Side-chain changes in a minibinder against an EfeO-type cupredoxin-like protein

The target was an EfeO-type cupredoxin-like domain-containing protein from Azospirillum, with this sequence: MSAAASPTLAGDDPSFIIEFNDGTMSPQRLEVPADTRFELRLVNKGRTPAEFESLPLRKEKVLAPESESFMVIKGLDPGEYPFFDDFHPEAPPAVLVAK

The starting design was a helical minibinder of 74 residues: DDDDDDDDDDEEIFLFRRAFRLFFRDEALLEVIRRFQARNGGGPTKRELFREFRAEFPAEFEEYIRAVREELED

In silico complex, binder last:
């Protein structure tokens, strides 16, 4: 029986992507489900390091140039969770919105 | 600042965070980040990067800290 022939689909949480590019972050507002575990994929397309840093989430992850990483976020209460790239402090901060 | 503990890594981490903006194109720093990602399947926190960089490149670490101190002093 091969109903789970794609085991990543059967075991995967909802997944969302944040892209960094030498001082930009996209999207600036990312909506995620509240009270739900999800995966957050961080993709640095730039030629300099980047960082996902969020004080209310208490999460921090540095990214080498031209690399990607991920983290699992356990259910968030509804609300807004700002994040920023401390390697590029002039970049506008972005926000993760749990609803 | 609030943290006056002399034995605490927090002062050196504070200074090292400032160093990122001065040295983020330095190949030693980039190499530490790349190696950490390869070993661990993901990037470090700044605290982890601080520890790894100080351990692997102690001379560069001291130069970074000295440079940041000079920039912060009047």
């Amino acid at each position: 029986m091969s109903a789970a022939a794609s085991p990543t689909l059967a075991g995967d949480d909802p997944s969302f992507i944040i892209e960094f590019n030498d001082g930009t972050m996209s999207p600036q507002r990312l909506e995620v489900p509240a009270d739900t575990r999800f995966e957050l994929r961080l993709v640095n397309k730039g030629r300099t390091p980047a960082e996902f840093e969020s004080l209310p989430l208490r999460k921090e992850k540095v990214l080498a140039p031209e690399s990607e990483s991920f983290m699992v976020i356990k259910g968030l209460d509804p609300g807004e969770y700002p994040f920023f790239d401390d390697f590029h402090p002039e970049a506008p901060p972005a926000v993760l919105v749990a609803k | 600042d609030d943290d006056d503990d002399d034995d605490d890594d927090d002062e050196e981490i504070f200074l090292f965070r400032r160093a990122f903006r001065l040295f983020f194109r330095d190949e030693a720093l980039l190499e530490v980040i790349r190696r950490f990602q390869a070993r661990n399947g993901g990037g470090p926190t700044k605290r982890e990067l601080f520890r790894e960089f100080r351990a692997e490149f102690p001379a560069e670490f001291e130069e970074y800290i000295r440079a940041v101190r000079e920039e912060l002093e009047d």

The site spanned several strands and loops of the target. Glu51, Glu53, Glu60 and Asp86 formed an acidic patch, the strand around Val62 offered backbone hydrogen bonds, and Pro49, Ala64, Pro65, Phe87 and Pro89 supplied nonpolar surface. The binder met the site with its first three helices and the loops between them.

All structures here were predicted by computer, and all outcomes were calculated from their interfaces rather than measured. Each round changed the best binder so far, called the template.

Round 1 introduced P44V + K46N, and the design badly underperformed the template in silico. The binder's loop residue Pro44 had rested against target Val62, with a hydrogen bond between their backbones. Lys46, at the start of helix 3, had formed salt bridges with target Glu51, Glu53 and Asp86. The variant could not be placed reliably on the target. Losing the proline's rigidity, the lysine's charge or both may have been responsible.

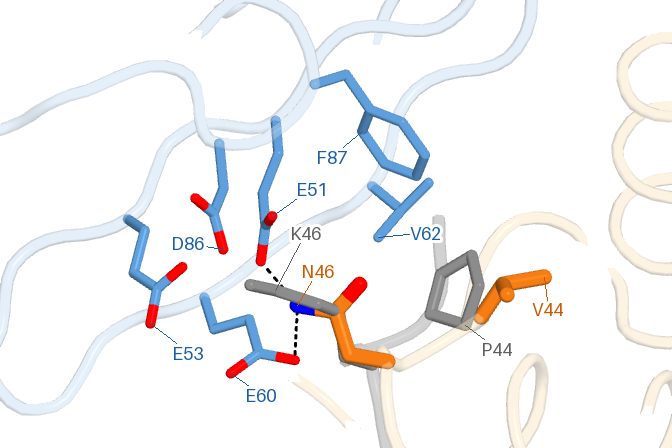
K46N and P44V, with old side chains in gray, new ones in orange, and target Glu51, Glu53, Glu60, Val62, Asp86 and Phe87 in blue. Only one of the repeated predictions is pictured each time, with dashes for its possible hydrogen bonds; some don't hold up in repeat predictions, and the text doesn't count them.

In round 2, D8V made no appreciable difference in silico. Neither aspartate nor valine at this helix 1 position kept in contact with the target. Elsewhere, binder Arg25 settled against target Thr48 without evident benefit, and the template was retained.

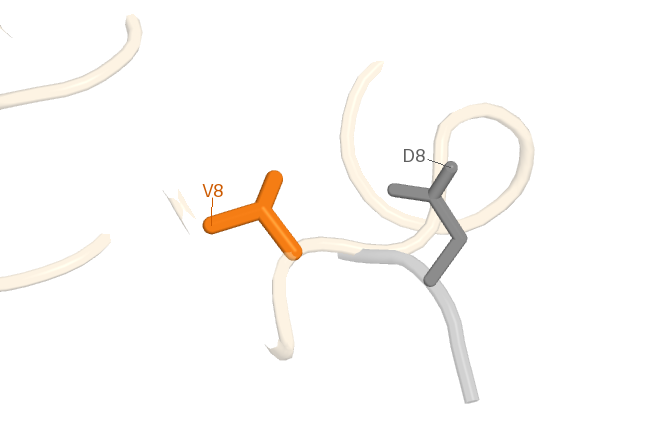
D8V, with the old binder laid onto the new pose and no target residue near enough to draw.

The pair R21H + K46R, tried in round 3, was expected to hurt. On helix 1, Arg21 had formed a salt bridge with target Asp86 and leaned on Pro89, whereas the shorter, mostly neutral histidine made no lasting contact. Binder Arg46 kept the bridges to target Glu51 and Asp86 but lost the one to Glu53. Poorer charge pairing with the acidic patch was a plausible cause, though the two changes could not be judged separately.

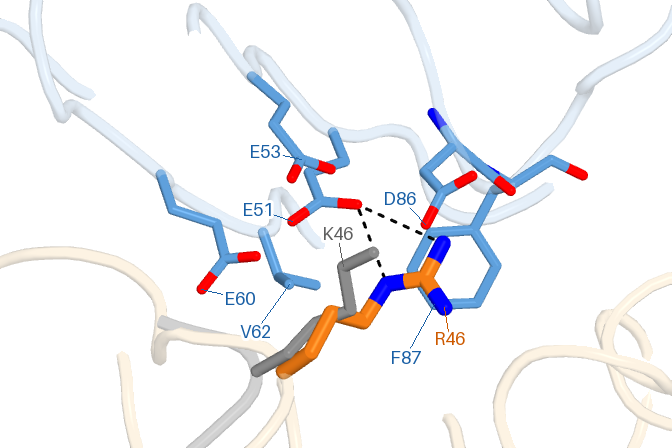
K46R beside target Glu51, Glu53, Glu60, Val62, Asp86 and Phe87.

Round 4 combined R25S + P44M, which underperformed in silico. Binder Arg25, in a loop, had only grazed target Thr48, and serine lost that touch. Met44 preserved both the backbone hydrogen bond and the packing that proline had made with target Val62. The contacts explained little, although a loop without its proline may have held its shape less well.

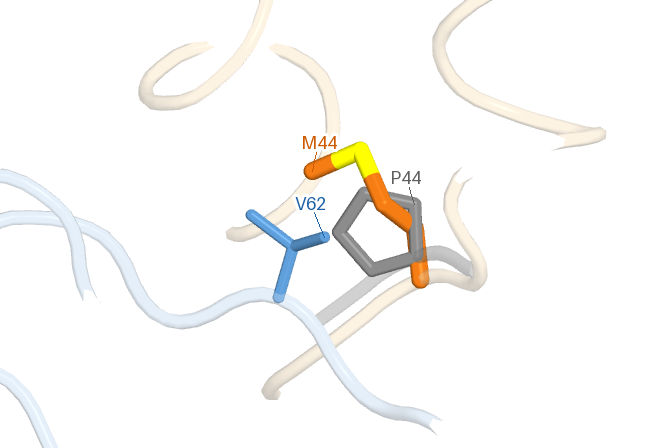
P44M beside target Val62.

With I33V + K46R, the round 5 design underperformed the template in silico. Ile33, on helix 2, had nestled among target Pro49, Val62 and Ala64, and the variant gave no dependable bound arrangement. Valine is one carbon smaller and might have underfilled that hydrophobic spot, while arginine's broad, flat tip might have fitted the acidic patch less well than lysine's compact one. Either could have contributed.

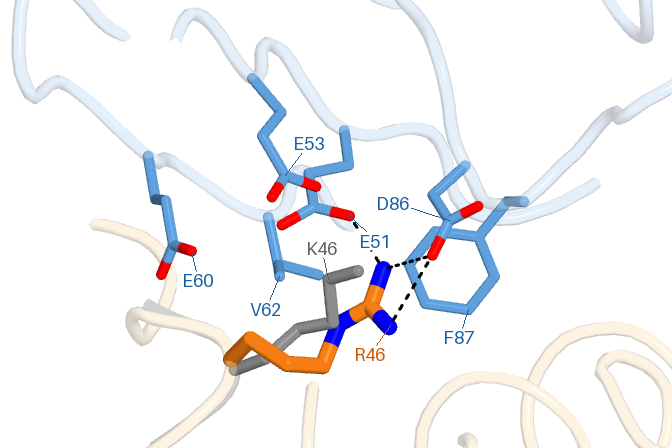
K46R with target Glu51, Glu53, Glu60, Val62, Asp86 and Phe87 around it.

E52A, in round 6, left the design about level with the template in silico. This helix 3 position did not engage the target before or after, so its charge seemed to matter little. Binder Arg25 again came to rest on target Thr48, and the change was not kept.

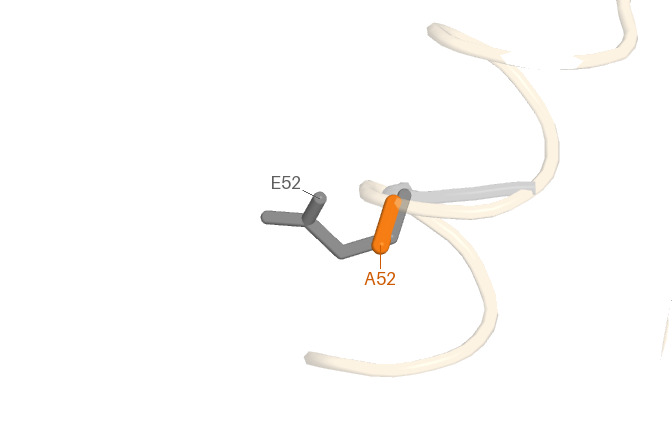
E52A, with no target residue close enough to be drawn.

Round 7 tested Q37F, a change expected to hurt severely. From helix 2, Gln37 had hydrogen-bonded to the target's Ala64 backbone and to Ser67. With phenylalanine there, the binder's placement became uncertain. An aromatic ring cannot replace an amide's hydrogen bonds and needs more room, so this single change suggested that the spot called for a polar side chain.

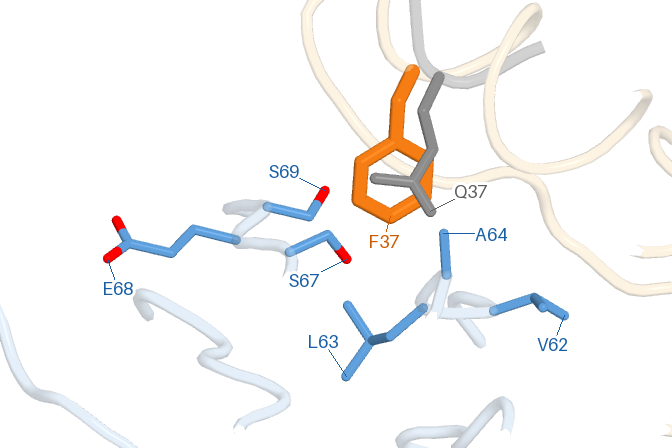
Q37F near target Val62, Leu63, Ala64, Ser67, Glu68 and Ser69.

In round 8, T45H underperformed in silico. This binder loop residue lay against target Glu60 as either threonine or histidine, so the contacts did not account for the loss. Possibly the small, branched threonine better supported the loop's shape as it entered helix 3.

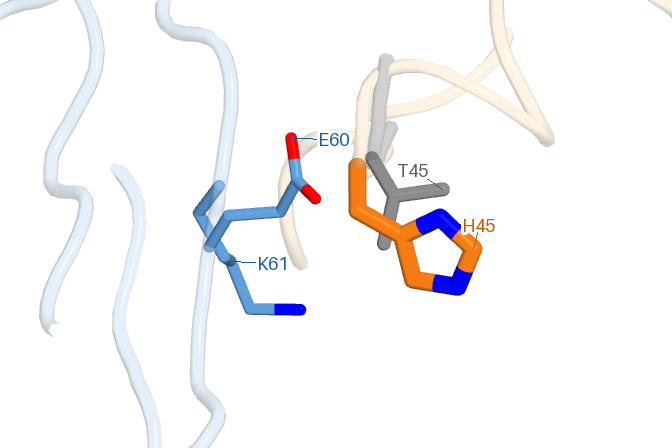
T45H next to target Glu60 and Lys61.

Round 9 made the single change P44S, which was expected to hurt. Serine kept the backbone hydrogen bond with target Val62 but gave up the proline ring's nonpolar contact. Its neighbors suffered too: binder Gly43 lost its backbone hydrogen bond to target Ser69, and binder Lys46 no longer lay against target Glu60. Proline thus appeared both to cover Val62 and to position the surrounding loop.

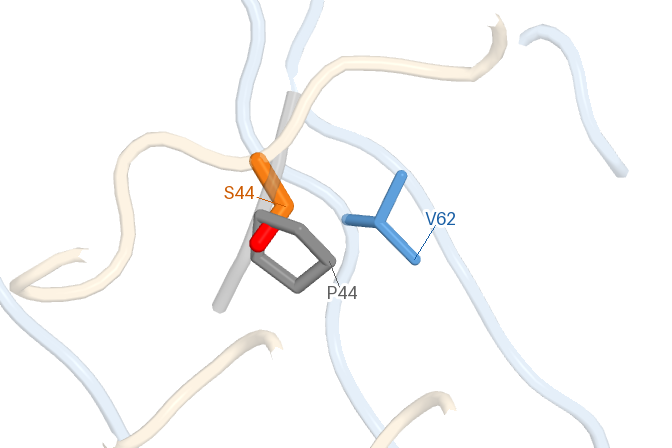
P44S with target Val62.

G42Q, the change in round 10, was expected neither to help nor to hurt. Binder Gly42, in the same loop, had merely brushed target Ser69. Glutamine reached farther, hydrogen-bonding to target Lys61 and resting on Phe70, while binder Phe24 picked up a contact with target His88. The cost of ordering a long side chain, or of losing glycine's backbone freedom, may have offset these gains. The template stayed as it was.

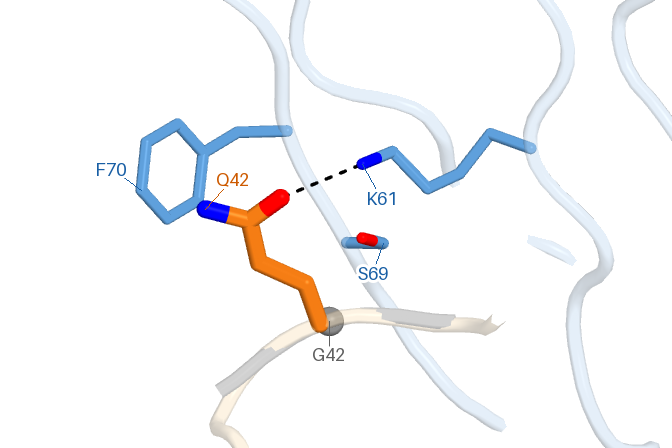
G42Q near target Lys61, Ser69 and Phe70.

I33G + P44N followed in round 11 and underperformed by a wide margin in silico. No trustworthy complex emerged. Glycine removed the binder side chain that had covered target Pro49, Val62 and Ala64, and it also tends to destabilize helices. Asparagine put a flexible, polar residue in place of the loop's proline. Disturbing two of the binder's contacts with target Val62 at once may explain the size of the loss.

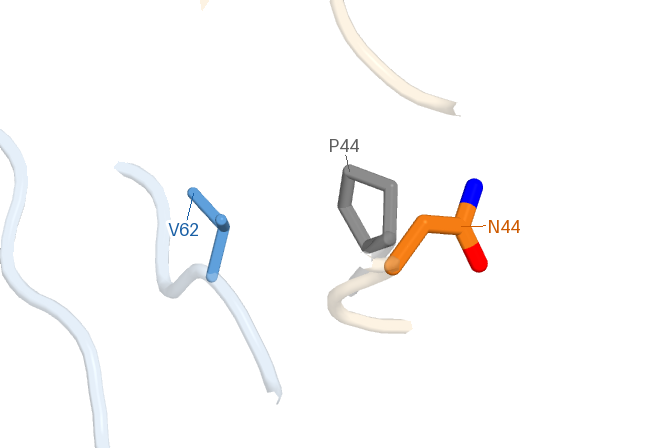
P44N beside target Val62.

Round 12 paired F24A + I65L, and the result outperformed the template in silico. The binder's loop residue Phe24 had lain across target Thr48, Pro49 and Phe87, whereas alanine only skimmed the latter two. Binder Arg21 now reached target Phe87, perhaps because the missing ring left room for helix 1 to settle. Position 65, on helix 4, did not engage the target with either side chain, but leucine could have altered the binder's own packing, so neither change could take sole credit. Both were carried forward.

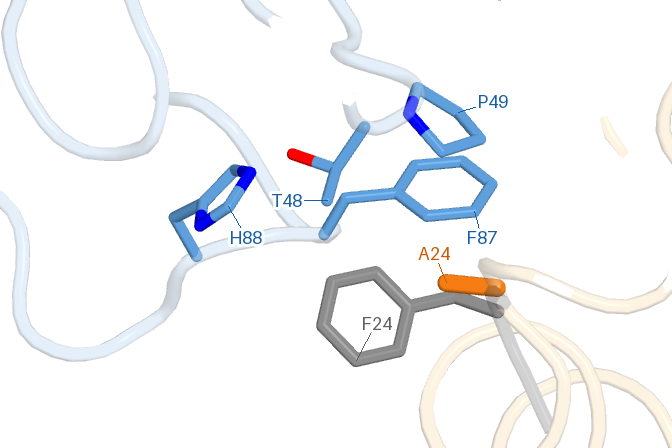
F24A with target Thr48, Pro49, Phe87 and His88.

In round 13, F20A was expected to help. Alanine at this helix 1 position still touched target Phe87, as phenylalanine had. Binder Lys46 gave up charge pairing with target Glu53 and Glu60, kept it with Glu51 and Asp86, and came to lie against Val62 and Phe87. The large ring may have crowded target Phe87, with a methyl group allowing a closer fit. This design became the template.

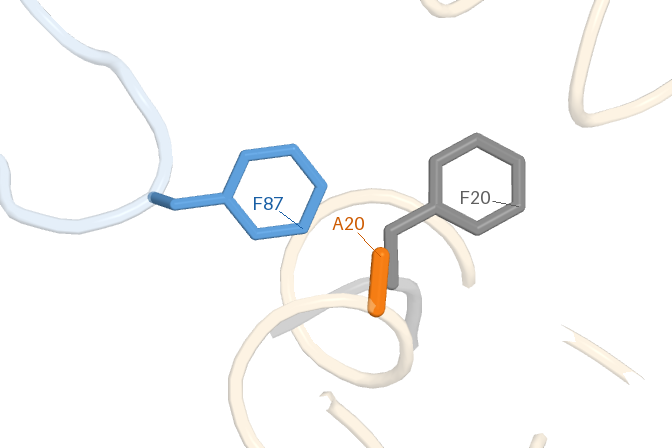
F20A next to target Phe87.

R21N + K46Y, in round 14, underperformed heavily in silico. Binder Arg21 had held target Asp86 through a salt bridge and a hydrogen bond to its backbone while covering Phe87 and Pro89. Asparagine managed only a hydrogen bond to the Phe87 backbone. Binder Tyr46 lay over the acidic patch but could not replace lysine's salt bridges to target Glu51 and Asp86. Removing both positive charges probably left those carboxylates covered without suitable partners.

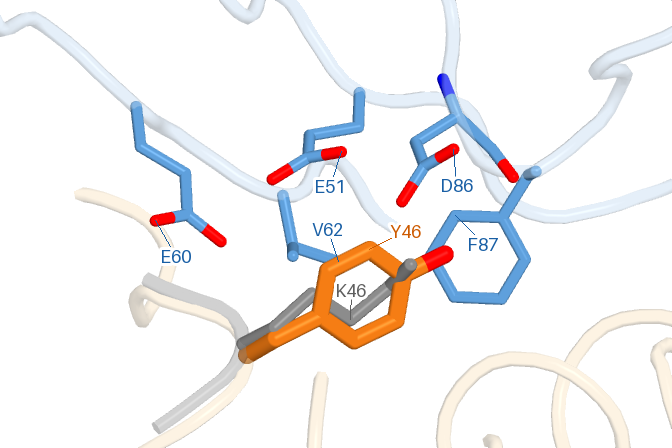
K46Y among target Glu51, Glu60, Val62, Asp86 and Phe87.

Round 15 brought A20Q + G43A, which was expected to hurt greatly. Binder Gln20 still met target Phe87. In the loop, where the template's Gly43 made only glancing contact, Ala43 leaned on target Lys61 and hydrogen-bonded through its backbone to Lys61 and Ser69. Binder Leu49 gained a contact with target Val62, while binder Lys46 left target Val62 and Phe87 in favor of Glu53 and Asp86. That shift largely reversed the one in round 13, suggesting that renewed bulk at position 20 had spoiled the fit, though this change was not tested alone.

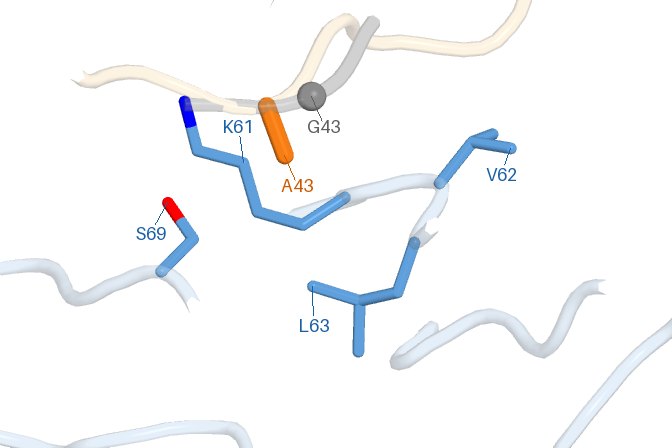
G43A near target Lys61, Val62, Leu63 and Ser69.

With R21Q + G43A, round 16 roughly matched the template in silico. Binder Gln21 lost the salt bridge to target Asp86 but retained the hydrogen bond to its backbone and the contacts with Phe87 and Pro89. Binder Ala43 again rested on target Lys61. Unless the two changes offset each other, reach mattered more than charge at position 21, and Gln20 was the likelier cause of the previous round's loss. Neither change was kept.

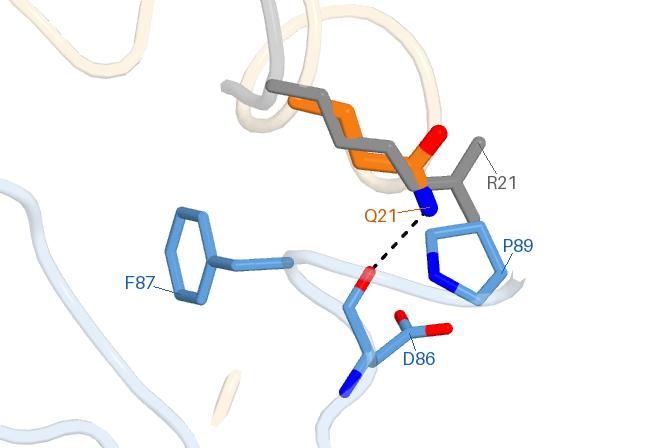
R21Q beside target Asp86, Phe87 and Pro89.

Round 17 introduced A67V + D74Q, and this design outperformed the template in silico. Neither position 67, on helix 4, nor position 74, at the binder's C-terminus, stayed in contact with the target before or after. The contacts offered no explanation, although an indirect effect through helix packing or reduced negative charge was possible. Both changes were kept.

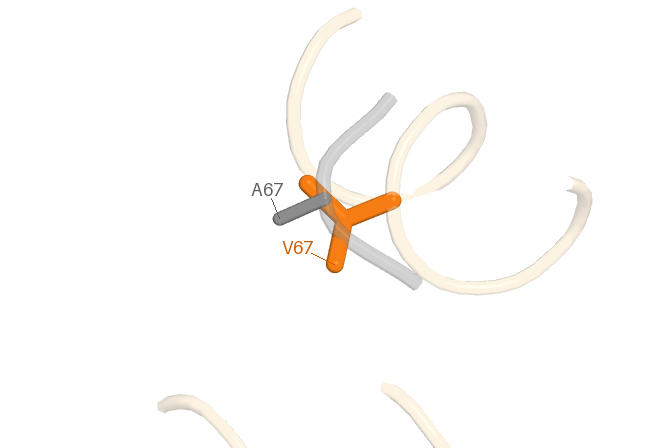
A67V, with no target residue close enough to appear.

The best design overall was that of round 17, carrying F20A + F24A + I65L + A67V + D74Q: DDDDDDDDDDEEIFLFRRAARLFARDEALLEVIRRFQARNGGGPTKRELFREFRAEFPAEFEEYLRVVREELEQ

It far outperformed the starting design in silico, and its interface was predicted with confidence. In this model, binder Arg17, itself never changed, formed salt bridges with target Glu53, Glu60 and Asp86.

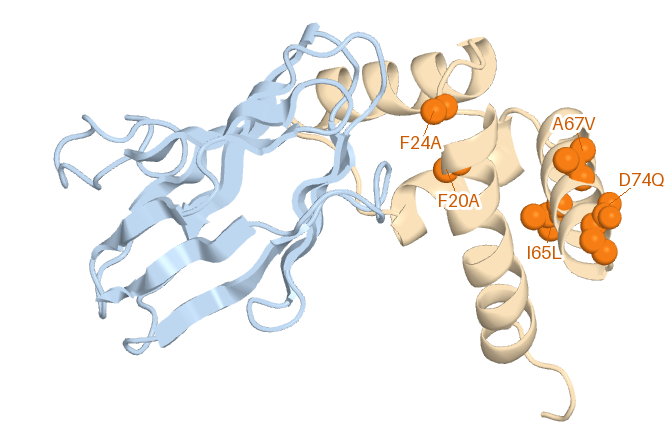
The final complex, with the target in pale blue, the binder in pale orange, and side chains that differ from the start as orange spheres.

For this target, the predictions favored positive charge facing the acidic patch, supplied by binder Lys46, Arg17 and Arg21. Every design that replaced Lys46 underperformed, even with arginine, though each carried a second change. Position 21 seemed to need a long polar side chain that reached target Asp86, Phe87 and Pro89. Around target Val62, the models preferred the binder's hydrophobic Ile33, hydrogen-bonding Gln37, rigid Pro44 and compact Thr45, with Leu30 covering target Pro49 and Pro65 nearby. Beside target Phe87 they favored a small side chain at binder position 20, and possibly at 24. They argued against an aromatic ring at 37, replacing the loop's proline, stripping the charge from both 21 and 46, and crowding target Phe87.